A tyrosine on one strand of the target, a HicB family protein from Finegoldia magna, offers its ring at a site otherwise rich in glutamate and aspartate. A 72-residue minibinder meets this surface with its third and fourth helices. Every structure here, and every effect on binding, is a computer prediction and not a measurement.

Target sequence: MKNDILYPVVMSKEDGRYFAQCYDYEEIYAEGDTIEEALKNIKEVFGLIFYDFEEDEYKKASNIEDIMKELKEGEFVVYVNVWLPYEFSKVKVVNTKKTLTIPNHLNMLGQYKNINFSKILTEALEKELNVK

Starting binder: DEFERLLDELTGLRPERQMEIIDALGLPERRRAMLILALYLQANRAGRRAIRDFLDRSRERRQRAARRARRQ

Backbone model:
């Protein structure tokens, strides 16, 4: 899984505000009073949208030549680098249910010792994925 | 206001129907994008997939139309 993504964002200015929309994902949209604010906001939207993506759901970013053919008057393109761990850290943690099969002797011993299976699994996953 | 009312009316519909209505309304791109994002964030995983699939098909249709216009 990549920690960084790079996608083209089409920007424009109207009535003193900046609008930003990812070329490859129409649903990734943000705005702001400055370019800096709009970019900060759209990075957060990338996090909100990609938080629950499977690896096969990430589209390949379009190249600049194809995008330039479709640009309207007053639009410009910025390739936005998003550090996903940072943006994901802003998303509320939503626990999910996973149905798993484990060896019976581990299940019985774990029940006998009254361990917290969910906590142990979460900690092991965090270590394996090198996340907090 | 009209955005919030439209969002409320659309929220009760299936995602594919939501997207069909949005396309039919002919909204300014800014308003369209805001509405799509709001609906996307409210949707469950299946609804999000449906919205993405609709958007992908719409984008492909627009790209094919653009190629035909250039050949004319």
């Amino acid at each position: 899984m990549k920690n960084d993504i790079l996608y083209p964002v089409v920007m424009s200015k109207e009535d003193g505000r900046y609008f930003a929309q990812c070329y490859d994902y129409e649903e990734i949209y943000a705005e702001g009073d400055t370019i800096e604010e709009a970019l900060k906001n759209i990075k957060e939207v990338f996090g909100l949208i990609f938080y629950d993506f499977e690896e096969d759901e990430y589209k390949k970013a379009s190249n600049i030549e194809d995008i330039m053919k479709e640009l309207k008057e007053g639009e410009f393109v910025v390739y936005v680098n998003v550090w996903l761990p940072y943006e994901f850290s802003k998303v509320k943690v939503v626990n999910t249910k996973k149905t798993l099969t484990i060896p019976n002797h581990l299940n019985m011993l774990g029940q006998y010792k009254n361990i917290n299976f969910s906590k142990i699994l979460t900690e092991a996953l965090e270590k394996e994925l090198n996340v907090k | 206001d009209e955005f919030e009312r439209l969002l409320d009316e659309l929220t009760g519909l299936r995602p594919e129907r939501q997207m069909e209505i949005i396309d039919a309304l002919g909204l300014p791109e800014r308003r369209r994008a805001m509405l799509i994002l709001a609906l996307y964030l409210q949707a469950n995983r299946a609804g999000r997939r449906a919205i993405r699939d609709f958007l992908d098909r719409s984008r492909e249709r627009r790209q094919r139309a653009a190629r035909r216009a250039r050949r004319q």

Each mutant carries one binder substitution and is compared with the reference, the best design so far, which is initially the starting binder.

What does R48H do to a helix 4 arginine that forms a salt bridge with the target's D52? Predicted affinity is far lower, and the mutant has no reliable docked arrangement. Histidine is shorter and mostly uncharged, so it is probably a poor partner for the aspartate.

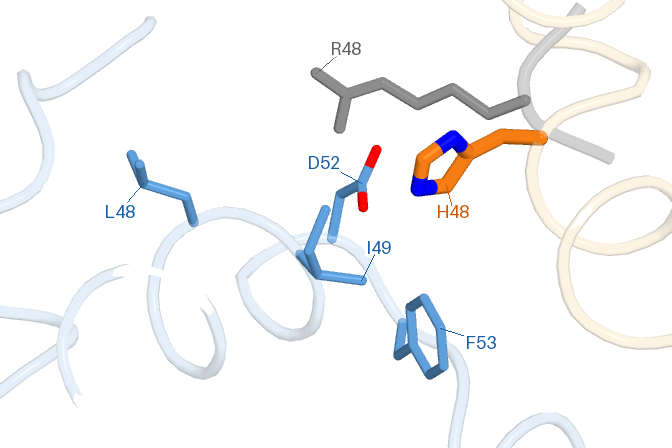
R48H overlaid on the reference pose, with the old side chain gray, the new one orange, and target L48, I49, D52 and F53 blue. In every panel, a dashed line is a polar contact in that particular model; a bond that most other predictions lack is treated as absent in the text.

How does R59K fare, further along helix 4, where the arginine rests against target Y23 and pairs with D24? Predicted affinity is higher, and this mutant becomes the reference. The lysine gives up the salt bridge but stays against Y23 and hydrogen bonds to its backbone. Its compact amine may suit that loop better than a broad guanidinium group.

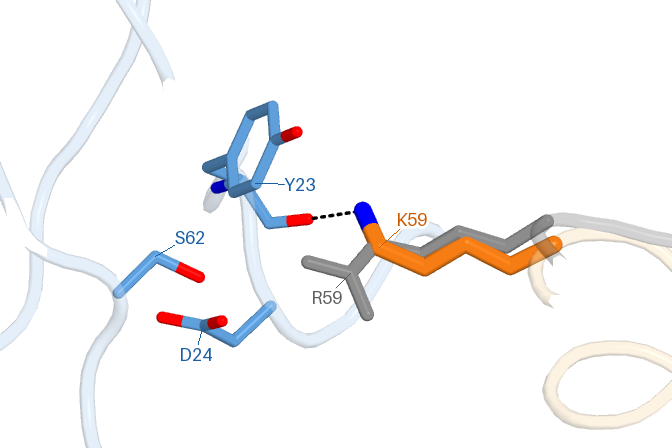
R59K with target Y23, D24 and S62.

On helix 3, the binder's Y40 lies against target E27 and I49. What follows from Y40H? The mutant has much lower predicted affinity and cannot be placed on the target with confidence. A smaller, more polar ring probably covers the nonpolar I49 less well.

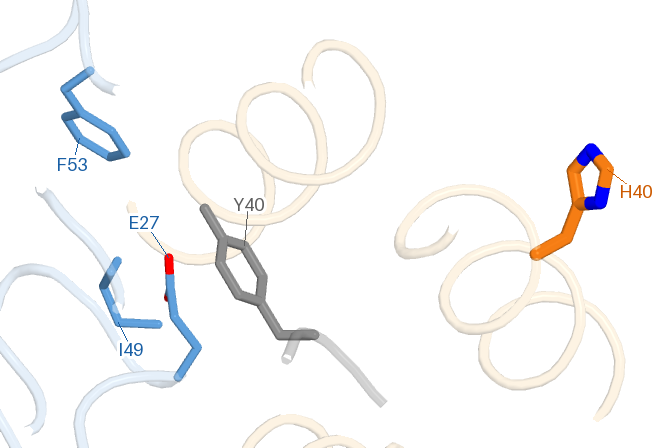
Y40H overlaid on the reference pose, with target E27, I49 and F53.

What about E29N, at a helix 3 glutamate that sits near the like charge of target E26? Predicted affinity rises, so the substitution is carried forward. The asparagine hydrogen bonds to target Q21, while the binder's R30 trades a salt bridge with target E14 for one with E31 and comes near the target's R17. Relief of the repulsion from E26 is a likely cause of the gain.

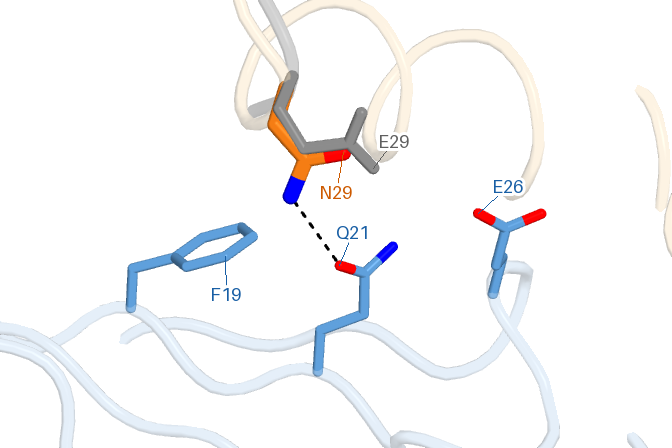
E29N with target F19, Q21 and E26.

The binder's L55, on helix 4, leans on target E27. What is the effect of L55A? Predicted affinity is lower. The alanine only grazes target E26, although the binder's L37 now reaches E27. Even glutamates have nonpolar stems to pack against, and a methyl group is probably too short to use them.

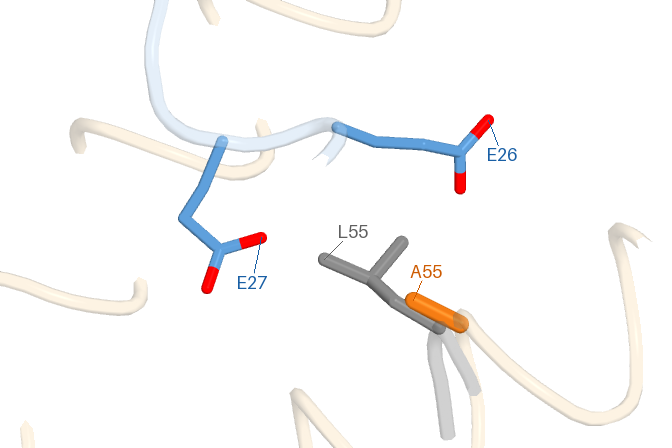
L55A with target E26 and E27.

How does R48M compare, given that in the current reference the arginine only brushes target L48, Y51 and D52? Predicted affinity falls sharply, and no dependable pose emerges. Such light contacts do not explain so large a loss. Since histidine also fares badly here, positive charge near this acidic surface may be what counts.

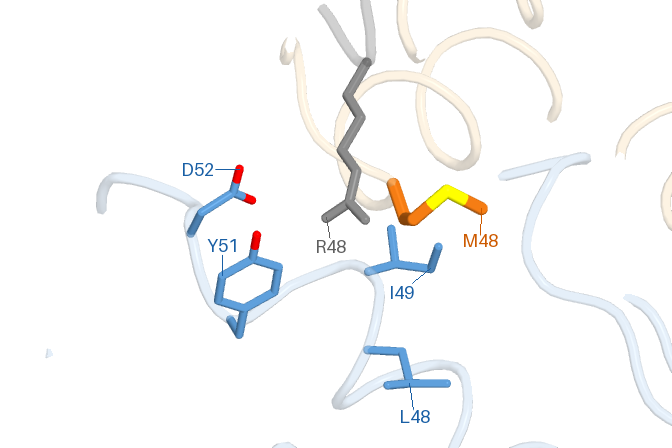
R48M overlaid on the reference pose, with target L48, I49, Y51 and D52.

In helix 3, the binder's L37 contacts target V45. Where does L37E lead? Predicted affinity is essentially unchanged, and the reference stays. The glutamate still reaches V45, lies against target Y29 and hydrogen bonds to that tyrosine's backbone. The new bond may be offset by the cost of bringing another negative charge to the site.

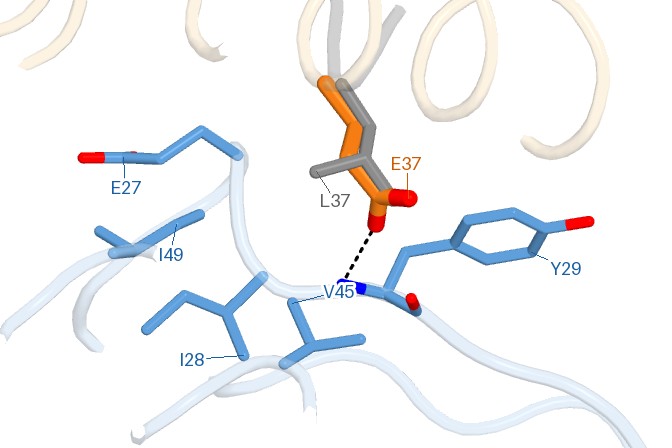
L37E with target E27, I28, Y29, V45 and I49.

What happens with R52M, at a helix 4 arginine that lies on target F53 and forms a salt bridge with E57? Predicted affinity is far lower, with no trustworthy placement of the binder. Methionine offers a long nonpolar chain but nothing to pair with E57, which suggests that the charged tip matters.

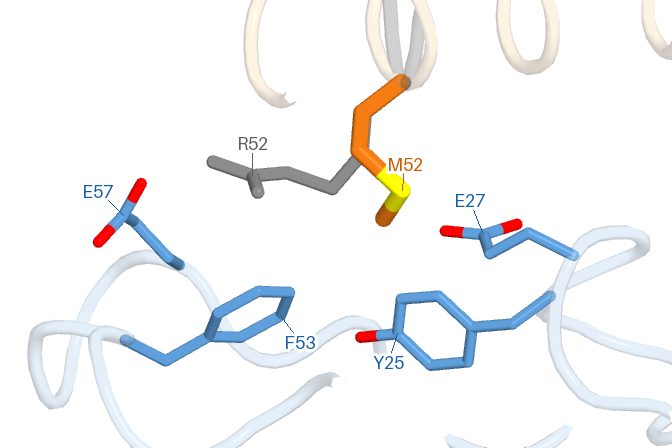
R52M overlaid on the reference pose, with target Y25, E27, F53 and E57.

And L37Q, again replacing the leucine that touches target V45? This mutant has higher predicted affinity and takes over as the reference. The glutamine lies against target Y29 and hydrogen bonds to the backbone of both E27 and Y29, while the binder's L55 shifts from E27 to E26. Unlike glutamate, the amide can donate as well as accept hydrogen bonds and carries no charge, which likely suits this exposed backbone.

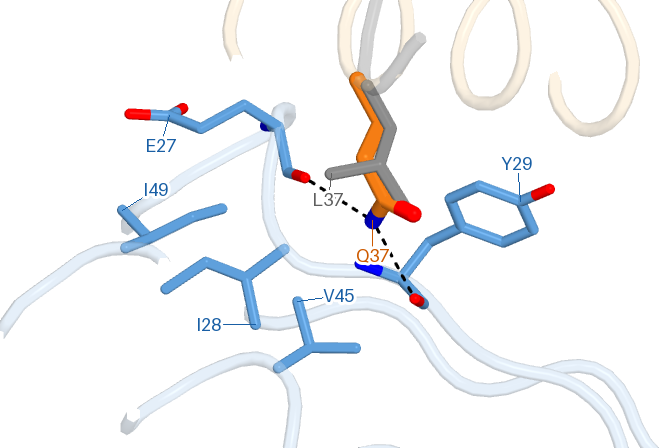
L37Q with target E27, I28, Y29, V45 and I49.

What does R52Q make of the arginine's contacts with target F53 and E57? Predicted affinity drops. The glutamine makes only glancing contact with target E27 and F53, and the salt bridge is gone. Polarity alone apparently cannot replace the arginine's reach and charge.

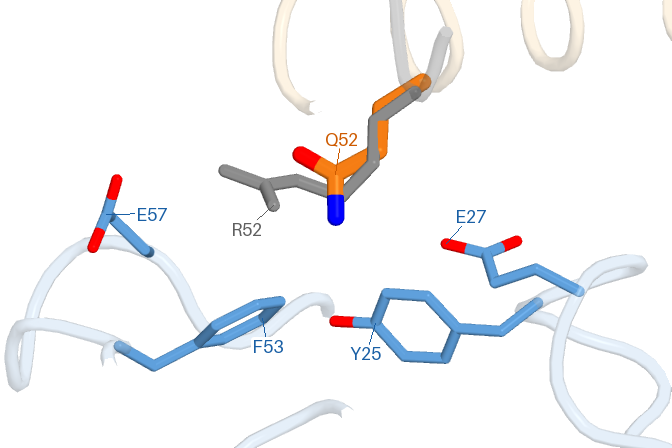
R52Q with target Y25, E27, F53 and E57.

How is Y40R received where the tyrosine covers target E27 and I49? Predicted affinity is much lower. The arginine touches I49 and hydrogen bonds to its backbone, but leaves E27. Elsewhere, binder A33 loses target F19, binder R45 loses E57, and binder K59 no longer packs against Y23. Taken with the histidine result, this suggests that a large aromatic ring helps seat the whole binder.

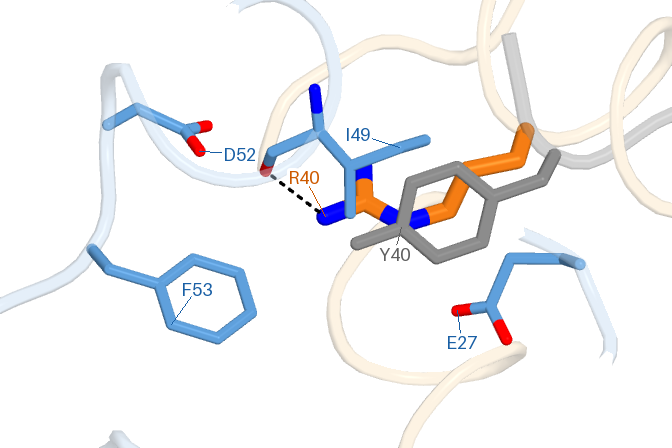
Y40R with target E27, I49, D52 and F53.

The binder's Q37 bonds to the backbone of target E27 and Y29 and rests against Y29. What does Q37W bring? A steep fall in predicted affinity follows. Tryptophan keeps the packing against Y29 but makes neither hydrogen bond, and its rigid bulk may fit poorly so close to the target's backbone.

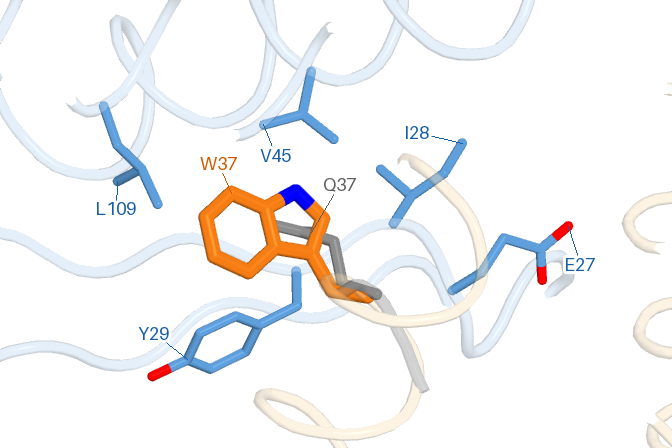
Q37W with target E27, I28, Y29, V45 and L109.

What comes of R30K, at a helix 3 arginine that touches target E14, F19 and E31 and pairs with E31? Predicted affinity holds about level, and the arginine stays. Lysine drops the E14 contact but keeps the others, including the salt bridge, so either long, positive side chain seems to serve.

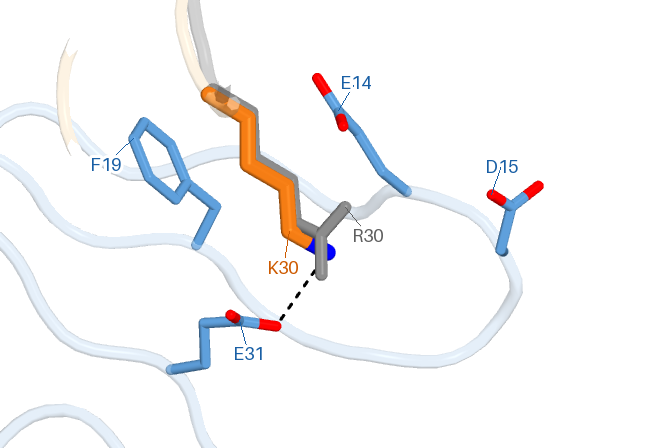
R30K with target E14, D15, F19 and E31.

The binder's N29 hydrogen bonds to target Q21. How does N29L perform? There is no clear change in predicted affinity, and the asparagine is retained. Leucine merely skims target Q21 and E75. As the hydrogen bond appears dispensable, the earlier gain at this position probably comes mainly from removing the negative charge.

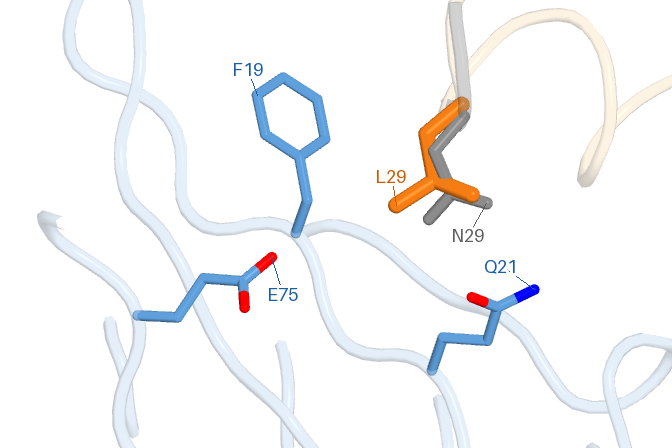
N29L with target F19, Q21 and E75.

Near the end of helix 4, the binder's R70 sits close to the like charge of target K69. What does R70K change? Predicted affinity stays about the same, as does the reference. The lysine makes no lasting contact with the target, suggesting a peripheral position where the choice between these side chains matters little.

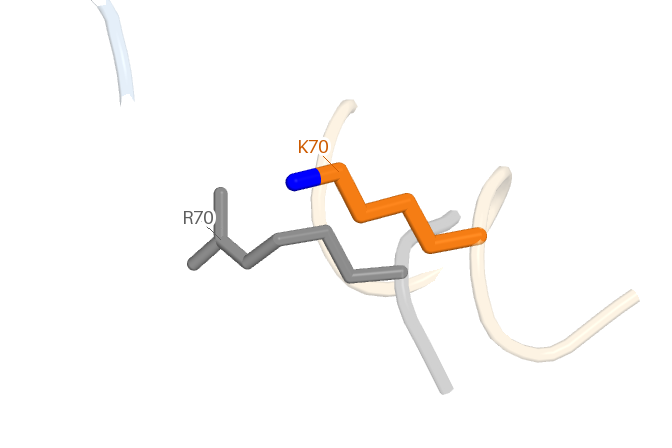
R70K with the old binder overlaid on the new pose and no target residue near enough to draw.

How does R62E play out at a helix 4 arginine paired with target E26? The mutant's predicted affinity is lower. The glutamate finds no stable partner, and the neighbouring binder Q63 loses its hydrogen bond to target E70. Reversing the charge likely turns an attraction to E26 into a repulsion.

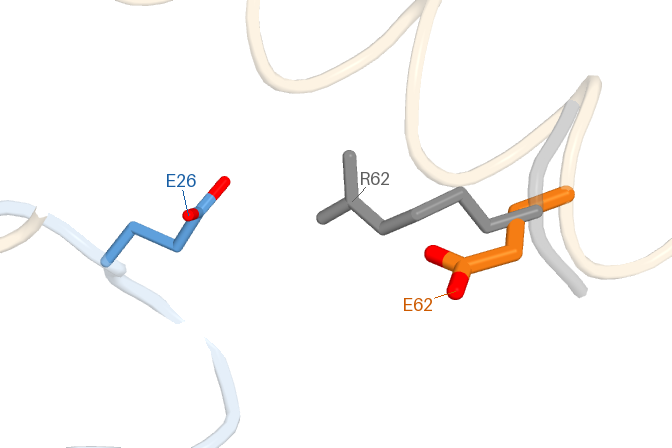
R62E with target E26.

In helix 3, the binder's A33 nestles against target F19 and Y29. What is the result of A33L? Predicted affinity declines. The leucine touches target Q21, E26 and Y29 but no longer F19. Although binder L55 regains E27, binder N29, M34 and I36 lose their contacts with target Q21, Y29 and E27, respectively. The larger side chain probably wedges the helix away from the surface.

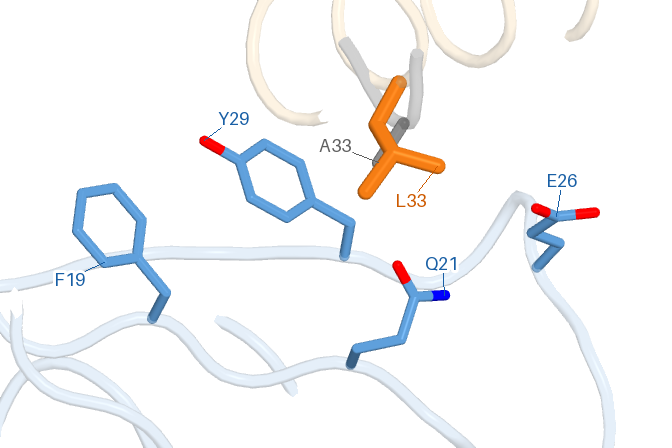
A33L with target F19, Q21, E26 and Y29.

What of R52L, at the arginine that spans target F53 and E57? Predicted affinity is lower by a wide margin. Leucine keeps the F53 contact without the salt bridge, and on helix 3, binder N29, R30 and A33 lose their links to target Q21, E31 and F19, respectively. All three uncharged replacements do worse than arginine, which points to the pairing with E57 as an anchor.

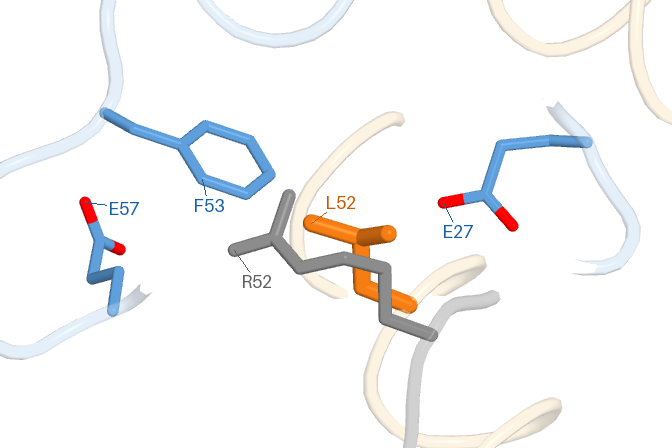
R52L with target E27, F53 and E57.

How does Q37A turn out, where the glutamine packs against target Y29 and bonds to the backbone of E27 and Y29? Predicted affinity is far lower. Alanine scarcely reaches E27, and binder A33 loses target F19. With leucine and glutamate both workable and tryptophan costly, the position seems to need a medium-sized side chain, ideally one that also bonds to the backbone.

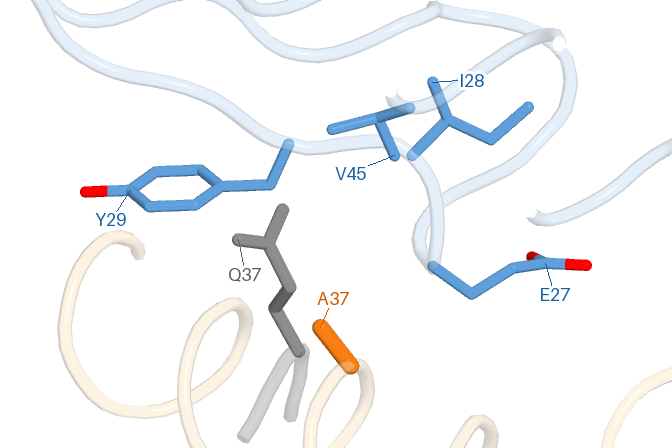
Q37A with target E27, I28, Y29 and V45.

The best design overall is E29N/L37Q/R59K, with a confidently modelled interface and far higher predicted affinity than the starting binder.

Final binder: DEFERLLDELTGLRPERQMEIIDALGLPNRRRAMLIQALYLQANRAGRRAIRDFLDRSKERRQRAARRARRQ

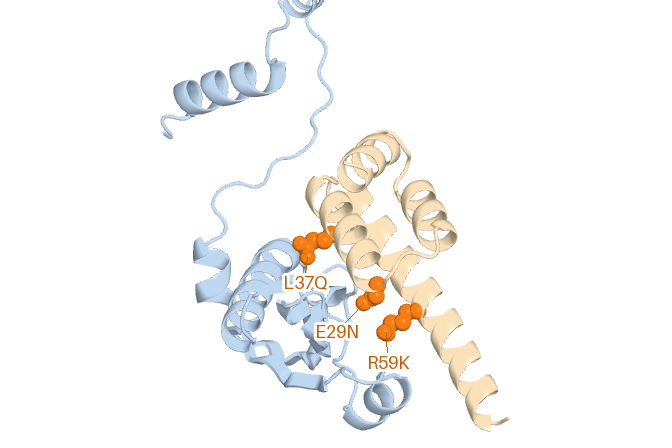
The final complex, with the target pale blue, the binder pale orange and the substituted side chains as orange spheres.

On binder helix 3, the predictions favor a small residue at 33 against target F19 and Y29, a glutamine at 37 to bond with the backbone of target E27 and Y29, and a tyrosine at 40 over target I49. Binder position 29 does better uncharged than acidic, and position 30 accepts arginine or lysine opposite target E31.

On helix 4, they favor arginines at 48, 52 and 62, facing target D52, E57 and E26, along with leucine at 55 beside target E26 and lysine at 59 against target Y23. Binder position 70 appears to contribute little. The changes they argue against are neutral replacements for arginines 48 and 52, acids near target E26, extra bulk at 33, alanine at 55, very small or very large residues at 37, and histidine or arginine at 40. Even on this acidic target, positive charge is predicted to help only where it fits.